# Reading a Nanobody Interface on Macrovipecetin Alpha

## The target surface and the starting design

A tryptophan on a strand is the most distinctive residue of this site: a broad aromatic surface in a neighborhood rich in glutamates. Nearby lie a helix carrying both acidic and basic residues, and a loop with a glycine and a histidine. How should a binder meet such a mixed surface?

The target is snaclec macrovipecetin subunit alpha, possibly one domain of it. Snaclecs are snake venom proteins with a C-type lectin-like fold. The binding outcomes here are predictions computed from modelled complexes; none is a laboratory measurement.

Target sequence: DCPSDWSSHEEHCYKVFRLFKTWEEAEKFCTQQVNGWHLASIESVEEANFLAELVPKTLIKSKYHVWIGLRDQSERQQCSSHWTDGSAVSYEKVVRFTKCFGLNKDKGYLEWVTLPCEDKNPFICKSWVPH

The binder is a nanobody, numbered sequentially along its chain.

Starting nanobody: QVQLQESGGGLVQPGGSLRLSCAASGRTFGIVTSSWFRQAPGKEREFVAVAHWFDDLEFYADSVQGRFTVSRDDAKNTVYLQMNSLKPEDTAVYYCAIQQRLSRKRGYQYWGQGTQVTVSA

Folding the sequences together gives this model.
Amino acid sequence: DCPSDWSSHEEHCYKVFRLFKTWEEAEKFCTQQVNGWHLASIESVEEANFLAELVPKTLIKSKYHVWIGLRDQSERQQCSSHWTDGSAVSYEKVVRFTKCFGLNKDKGYLEWVTLPCEDKNPFICKSWVPH
Amino acid sequence: QVQLQESGGGLVQPGGSLRLSCAASGRTFGIVTSSWFRQAPGKEREFVAVAHWFDDLEFYADSVQGRFTVSRDDAKNTVYLQMNSLKPEDTAVYYCAIQQRLSRKRGYQYWGQGTQVTVSA
């Protein structure tokens, strides 16, 4: 089962953190626990819809985009082929490819937006559900 | 599954250096993250460093930033921790841990047995 303050969806646990961190600080925050969390990957439309409903429950009337586990490692317009948890990028809702990716608050968190990686935003950590 | 064996620990004087190795054997395909943790007597296990295998991201605990460097040799399935400018406060058992993409276990699924590092005059 997921920890009591985490949300469950399809064998994963998710938590939206109302902490304002750069993309790298957010990923570090997730990974430095012995549980080995990561910024959230989004692997399907069903997962995207779940997160779009989850975020506003934690971030009521937020003005901020929300970090997810994808960034562009190349200034030469190459995009990462994998999420930080190693999942392949196979479902995409990207508007621009320049830097780090977040959920777009202006699109109901259903689309991705690229942002300067140094912006401080809230973020989502994701983990597998233990059995 | 996967077995992790740390090596390279020992006794060293303050200011010295050590290089820890973590060799992975068994079903080692699909490693996506490797990390180092440490545990000093009477304290909880704490994060030291983490490296992503799909990009260049590496993160370090504030207490070791600039002194420790993580690296790996993919062909040998081995992860390294280079520890420079060692301090008595770095004395601990050091553990490596990994995550595999295809494992259904949470977080860091496999941990080594640990290697002792002692920094003493």

The tryptophan is target W128. The helix includes target E24, E27, K28 and T31, and the loop includes G36 and H38. In the starting model, binder CDR2 lies along the helix, with F59 against E24, E27 and K28, while CDR3 reaches the loop and the acidic residue E11. Framework residue D62 forms a salt bridge with K28.

## CDR3 beside G36 and H38

What happens if two CDR3 residues change together, Q to E at position 99 and K to Y at position 105? This mutant scores far below the starting design, which stays the running best. Originally, binder Q99 hydrogen-bonds to the backbone of target G36 and to H38, while K105 makes only slight contact with W128. Neither new side chain has a placement the model can be trusted on. Adding a negative charge near several target glutamates may be costly, but the pair cannot be separated.

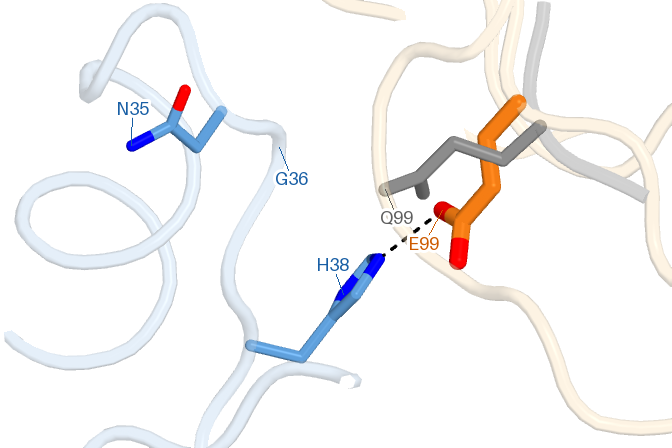
Close-up of the Q to E edit at position 99, with the old side chain gray, the new one orange, and target residues N35, G36 and H38 blue. Throughout, dashed lines are the polar contacts of just the one model drawn; a bond that most other predictions lack is treated as absent in the text.

## CDR2 along the helix

Can a smaller greasy residue serve in CDR2, through F to L at position 54? The mutant underperforms the running best in silico, so phenylalanine stays. Yet F54 has no lasting contact with the target, and the position of L54 is uncertain. Leucine lacks the aromatic ring, but the contacts do not explain why that matters here.

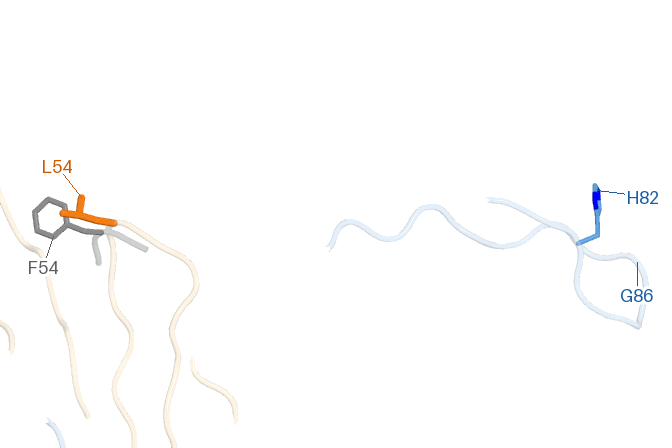
Close-up of the F to L edit at position 54, with target residues H82 and G86 drawn.

Also in CDR2, how does the design respond to H to Y at position 52 together with D to S at position 55? The modelled interface improves, and this mutant becomes the running best. Binder Y52 keeps the hydrogen bond to target E27 that H52 had, and now reaches H38 as well. S55 makes only light contact with R71, much as D55 did with Q73, and nearby F59 gains T31. The larger aromatic side chain probably helps by covering more surface, though the edits were not tested apart.

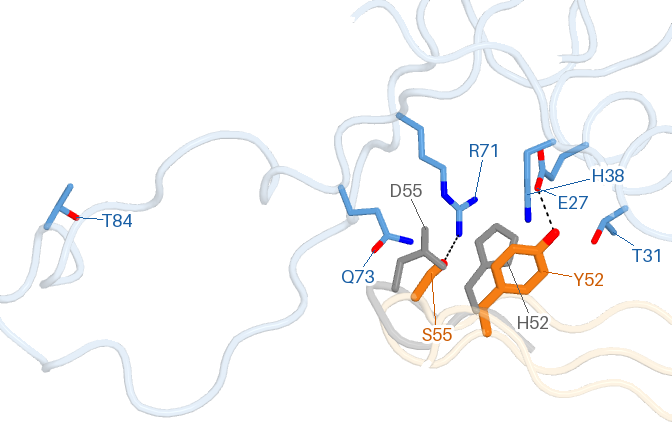
Close-up of the H to Y edit at position 52 and the D to S edit at position 55, with target residues E27, T31, H38, R71, Q73 and T84 drawn.

What if three edits arrive at once: D to T at position 56 and L to Y at position 57 in CDR2, with K to Y at position 105 in CDR3? This is a large predicted loss, and the running best is unchanged. There, binder D56 forms a salt bridge with target R71, L57 rests against W23, E24 and R71, and K105 touches W128 lightly. All three replacements are poorly placed in the model. Threonine cannot supply the charge that D56 offers R71, a likely part of the cost, but the blame cannot be divided.

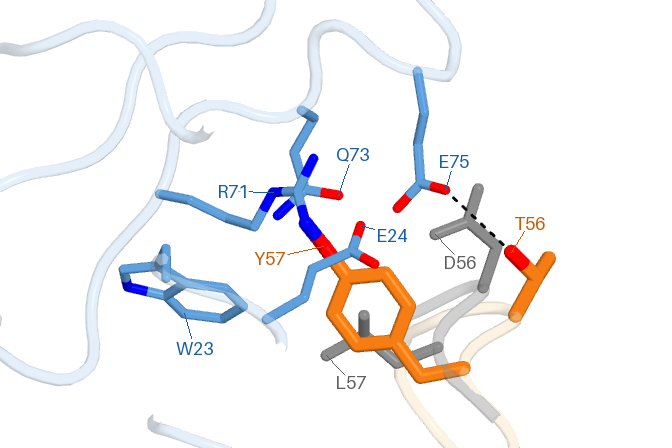
Close-up of the L to Y edit at position 57 and the D to T edit at position 56, with target residues W23, E24, R71, Q73 and E75 drawn.

## The far end of CDR3

Near the end of CDR3, what does a single edit, Y to R at position 108, do? The mutant scores far above its predecessor and becomes the running best. This is surprising, because Y108 hydrogen-bonds to target T31 and lies against V34 and G36, whereas R108 has no lasting contact of its own. The change shows elsewhere: binder Q99 and R101 now meet W128, and R104 trades its salt bridge with E11 for one with E10. The positive charge may suit this acidic surface, but the contacts do not show how R108 itself helps.

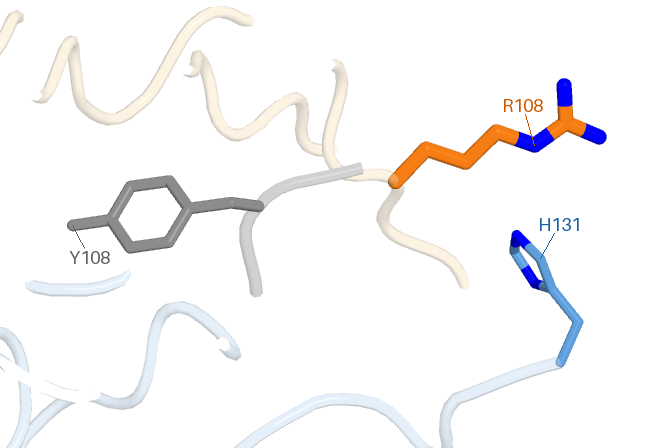
Close-up of the Y to R edit at position 108, with the old binder laid onto the new pose and target residue H131 drawn.

Would three scattered edits matter: G to N at position 30 in CDR1, W to T at position 53 in CDR2, and Q to M at position 109 in CDR3? Together they are computed to be favorable, and the mutant is the new running best. Neither N30 nor T53 touches the target steadily, like the residues they replace. Q109 loses its hydrogen bond to the backbone of target V34, and M109 only brushes V34, N35 and G36. Meanwhile, binder Y52 gains a hydrogen bond and close contact with T31, while V32 and F54 let go of D85, G86 and H82. The firmer hold by Y52 may contribute, but no single edit can claim the gain.

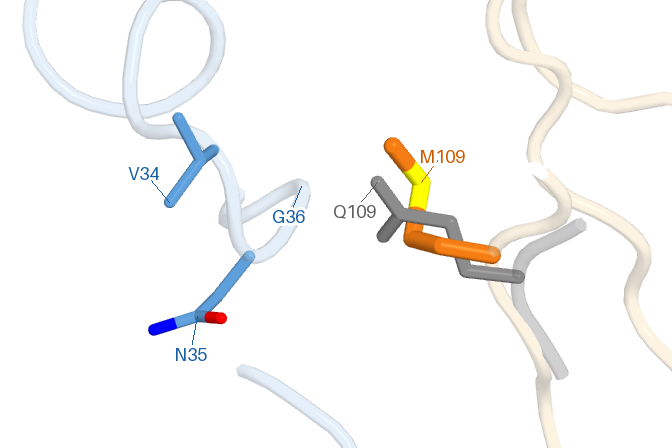
Close-up of the Q to M edit at position 109, with target residues V34, N35 and G36 drawn.

## CDR2 and the arginines of CDR3

Since target E27 is acidic, might a basic side chain suit CDR2 better, through Y to R at position 52? The mutant falls far below the running best, which keeps its tyrosine. R52 does form a salt bridge with E27, but the contacts that Y52 makes with T31 and H38 disappear, and neighboring F59 also leaves T31. One added charge pair probably does not repay the loss of a broad aromatic side chain that can also hydrogen-bond.

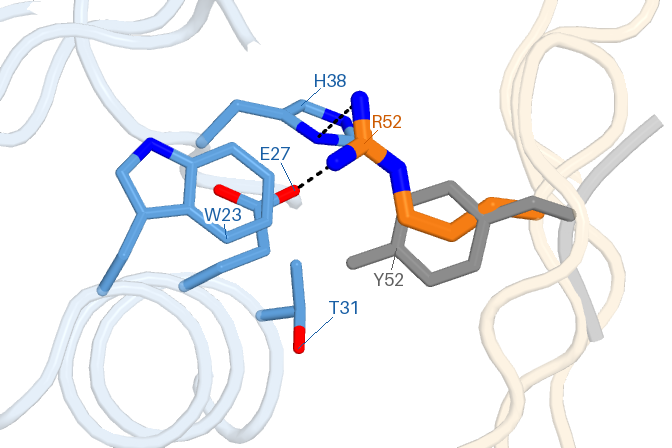
Close-up of the Y to R edit at position 52, with target residues W23, E27, T31 and H38 drawn.

How much does CDR3 depend on its arginines, if R becomes L at position 101 and Y at position 106? The result is a predicted loss, and both arginines remain in the running best. Binder R101 pairs with target E43 and lies against W128; L101 keeps only the tryptophan. R106 merely grazes W128, while Y106 settles against H131. A backbone hydrogen bond from R104 to W128 also goes. Losing the charge that answers E43 is a plausible cost, though the edit at 106 may share it.

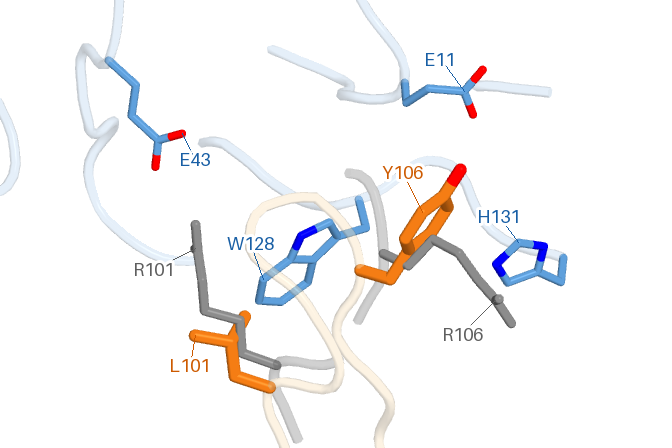
Close-up of the R to L edit at position 101 and the R to Y edit at position 106, with target residues E11, E43, W128 and H131 drawn.

Can an acid replace the aromatic residue over the helix, through F to D at position 59 in CDR2? On its own, this edit is computed to be strongly unfavorable, so F59 stays. In the running best, it lies against target E24, E27, K28 and T31; D59 keeps only K28. Binder Y52 also loses T31, and L57 loses R71. An aspartate facing two glutamates is likely repelled, and it has far less greasy surface to offer.

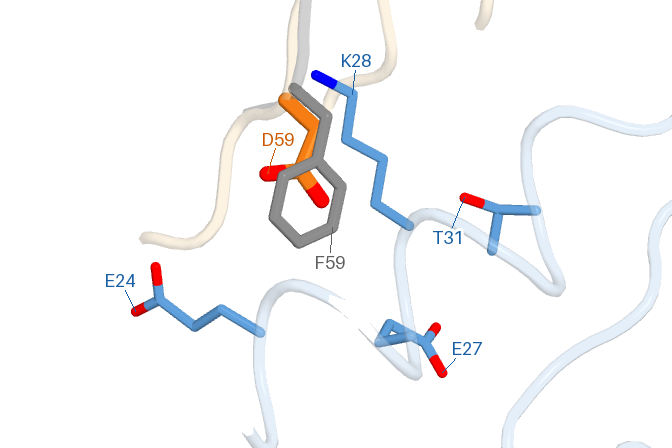
Close-up of the F to D edit at position 59, with target residues E24, E27, K28 and T31 drawn.

What if CDR2 keeps its bulk but loses its hydroxyl, with Y to L at position 52, while CDR3 takes G to D at position 107? The mutant underperforms in silico and is not carried forward. L52 still lies against target E27, T31 and H38, but cannot make the hydrogen bonds of Y52 to E27 and T31. D107 rests on W128, which G107 hardly meets, while Q99 leaves that tryptophan. The salt bridge between binder D56 and R71 also vanishes. Lost polarity at 52 may matter, but the edit at 107 clouds the reading.

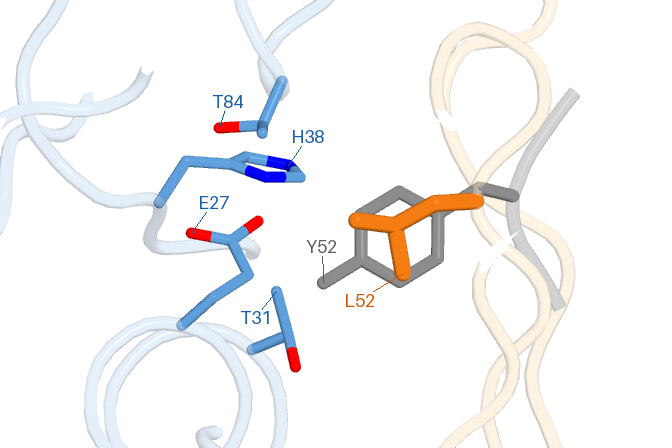
Close-up of the Y to L edit at position 52, with target residues E27, T31, H38 and T84 drawn.

## CDR3 across E10, E43 and W128

Do three edits across two loops fare differently: V to Q at position 32 in CDR1, with K to H at position 105 and G to V at position 107 in CDR3? The modelled interface deteriorates sharply, and the running best stands. V32 has only slight contact with target H38, and Q32 has none that lasts. H105 moves from E11 to H12, while V107 lies on W128. Binder R104 gains a salt bridge with E43, yet Y52 and F59 both lose T31. The new CDR3 contacts apparently do not offset the weaker hold on the helix, whichever edit is responsible.

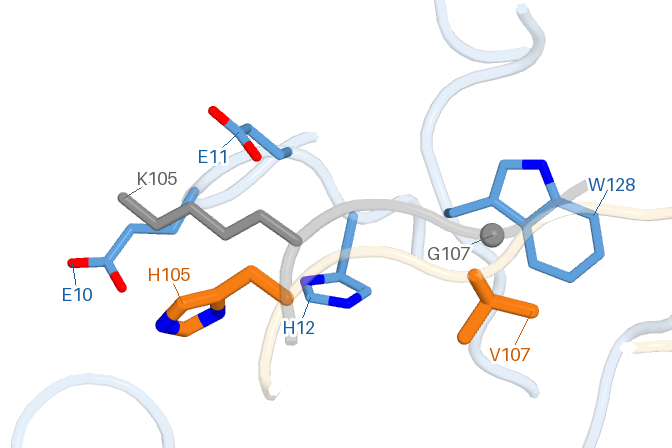
Close-up of the K to H edit at position 105 and the G to V edit at position 107, with target residues E10, E11, H12 and W128 drawn.

Could the positive charge in CDR3 move one place along, with S to R at position 103 and R to H at position 104? This mutant scores below the running best and is set aside. Binder R104 forms a salt bridge with target E10, lies against E43, and makes backbone hydrogen bonds to H12 and W128. H104 and R103 hold nothing steadily. K105 takes over the two backbone bonds but leaves E11, and R101 leaves W128. The lost charge pairing with E10 is a likely cost, with the edits still entangled.

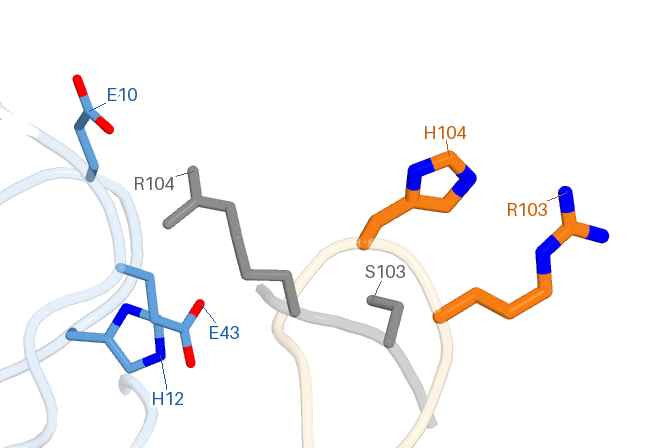
Close-up of the R to H edit at position 104 and the S to R edit at position 103, with target residues E10, H12 and E43 drawn.

What follows from Y to Q at position 52 in CDR2, with R to V at position 101 and K to R at position 105 in CDR3? A predicted loss follows, leaving the running best as it was. Q52 retains the hydrogen bond to target E27 but loses T31 and H38. V101 still meets W128 without the salt bridge to E43, while R105 adds one with E10. Glutamine is polar but not aromatic, so it probably covers the helix less well; the shared edits leave that unproven.

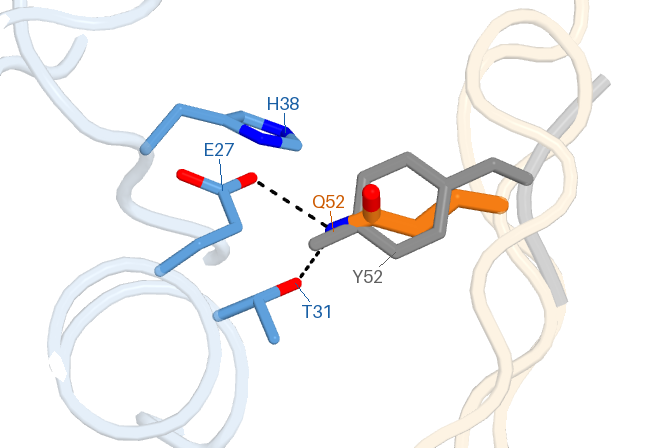
Close-up of the Y to Q edit at position 52, with target residues E27, T31 and H38 drawn.

Would larger aromatics help in both loops, with L to Y at position 57 in CDR2 and G to W at position 107 in CDR3? The mutant is far less favorable by prediction, and is not adopted. Binder Y57 gains hydrogen bonds to target E24 and R71 but gives up W23, while W107 lies on W128. At the same time, Y52 loses T31 and D56 loses its salt bridge with R71. The added bulk may disturb neighbors that already fit, though either edit could be the cause.

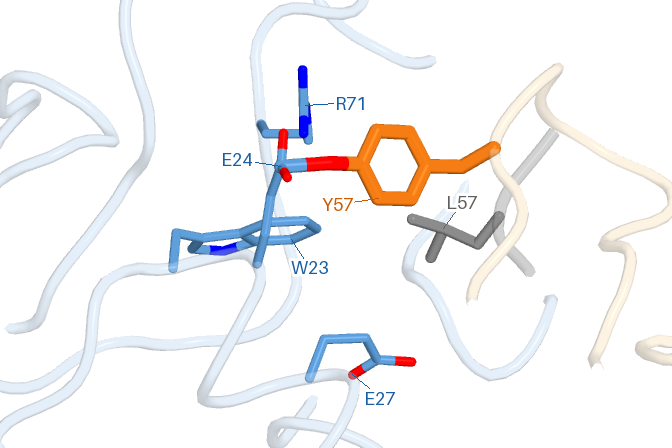
Close-up of the L to Y edit at position 57, with target residues W23, E24, E27 and R71 drawn.

What if three contact residues change together: F to H at position 59 in CDR2, with Q to T at position 99 and R to I at position 104 in CDR3? The combination scores far below the running best, which remains in place. It replaces F59 on the helix, Q99 at target G36, H38 and W128, and R104 at E10 and E43. None of the new side chains is reliably placed. Isoleucine cannot carry the charge that pairs with E10, one probable cost among three inseparable edits.

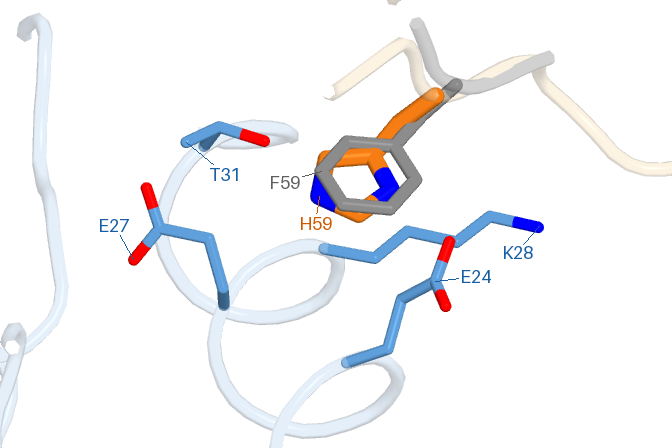
Close-up of the F to H edit at position 59, with target residues E24, E27, K28 and T31 drawn.

Can CDR3 trade polarity for an aromatic ring, with Q to F at position 99 and K to G at position 105? This proves a large predicted loss, so Q99 and K105 stay. F99 still lies against target W128, but the hydrogen bonds to H38 and the backbone of G36 are gone. G105 leaves E11 and makes a backbone hydrogen bond to H12. R104 gains a salt bridge with E43, while Y52 and F59 let go of T31. Phenylalanine's side chain cannot hydrogen-bond, a likely handicap at 99, though the edit at 105 may add to it.

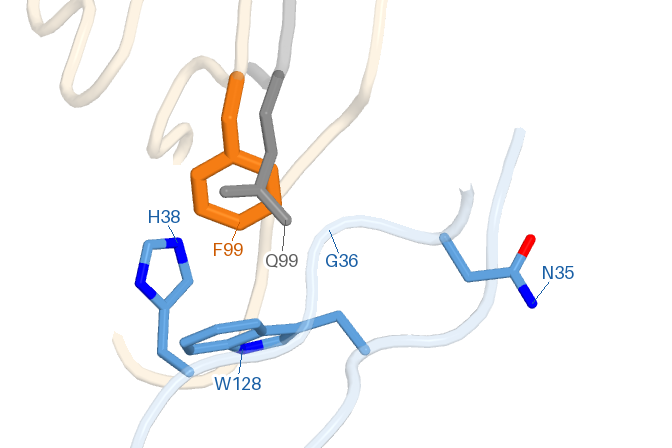
Close-up of the Q to F edit at position 99, with target residues N35, G36, H38 and W128 drawn.

Is even a small side chain acceptable in CDR3, through G to S at position 107 alone? The mutant underperforms the running best in silico, and glycine is retained. S107 sits against target W128, where G107 makes only slight contact. In exchange, binder Q99 leaves W128 and R104 loses its backbone hydrogen bond to H12. Even a little extra size may unsettle neighboring contacts, so touching the tryptophan more is not automatically a benefit.

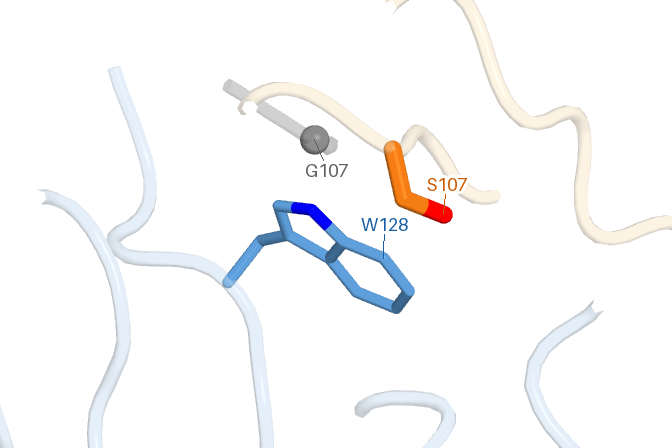
Close-up of the G to S edit at position 107, with target residue W128 drawn.

## The complete interface

The overall best is the mutant that brought in N30, T53 and M109, on top of the earlier Y52, S55 and R108. Its predicted standing is far above the starting design.

Final nanobody: QVQLQESGGGLVQPGGSLRLSCAASGRTFNIVTSSWFRQAPGKEREFVAVAYTFSDLEFYADSVQGRFTVSRDDAKNTVYLQMNSLKPEDTAVYYCAIQQRLSRKRGRMYWGQGTQVTVSA

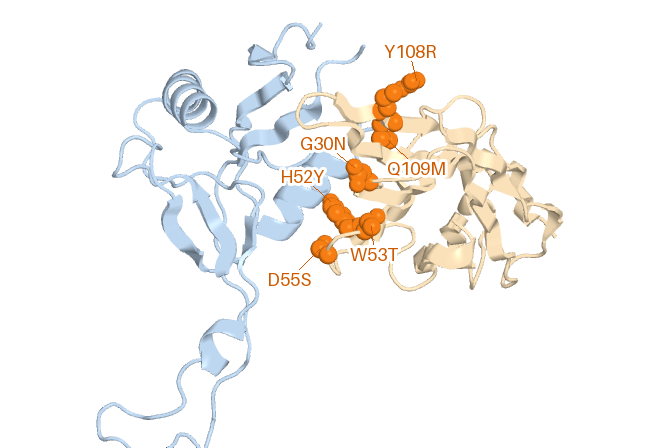
The whole final complex, with the target pale blue, the binder pale orange, and the side chains that differ from the start shown as orange spheres.

## What this target wants from a binder

Along the helix, the predictions favor aromatic side chains in CDR2. Position 59 wants phenylalanine against target E24, E27, K28 and T31; aspartate alone is strongly unfavorable, and histidine fails only in company. Position 52 favors tyrosine, which combines broad contact with hydrogen bonds to E27 and T31. Arginine alone loses badly there, while leucine and glutamine lose alongside other edits. Leucine at 57 and aspartate at 56, which pairs with R71, look worth keeping, but their replacements were never tested alone.

In CDR3, position 99 suits a polar, uncharged side chain that can reach G36 and H38. Glutamine is the best seen, though every alternative came with another edit. Arginines at 101 and 104 match the acidic E43 and E10, again with shared evidence. Position 107 favors glycine: serine alone is worse, and larger residues fare no better in combination. Arginine at 108 brings a large predicted gain that its own contacts do not explain.

What should a designer avoid? The predictions disfavor an acid facing the helix glutamates, and they warn against gaining one contact, even a salt bridge or a touch on W128, at the expense of the surrounding network.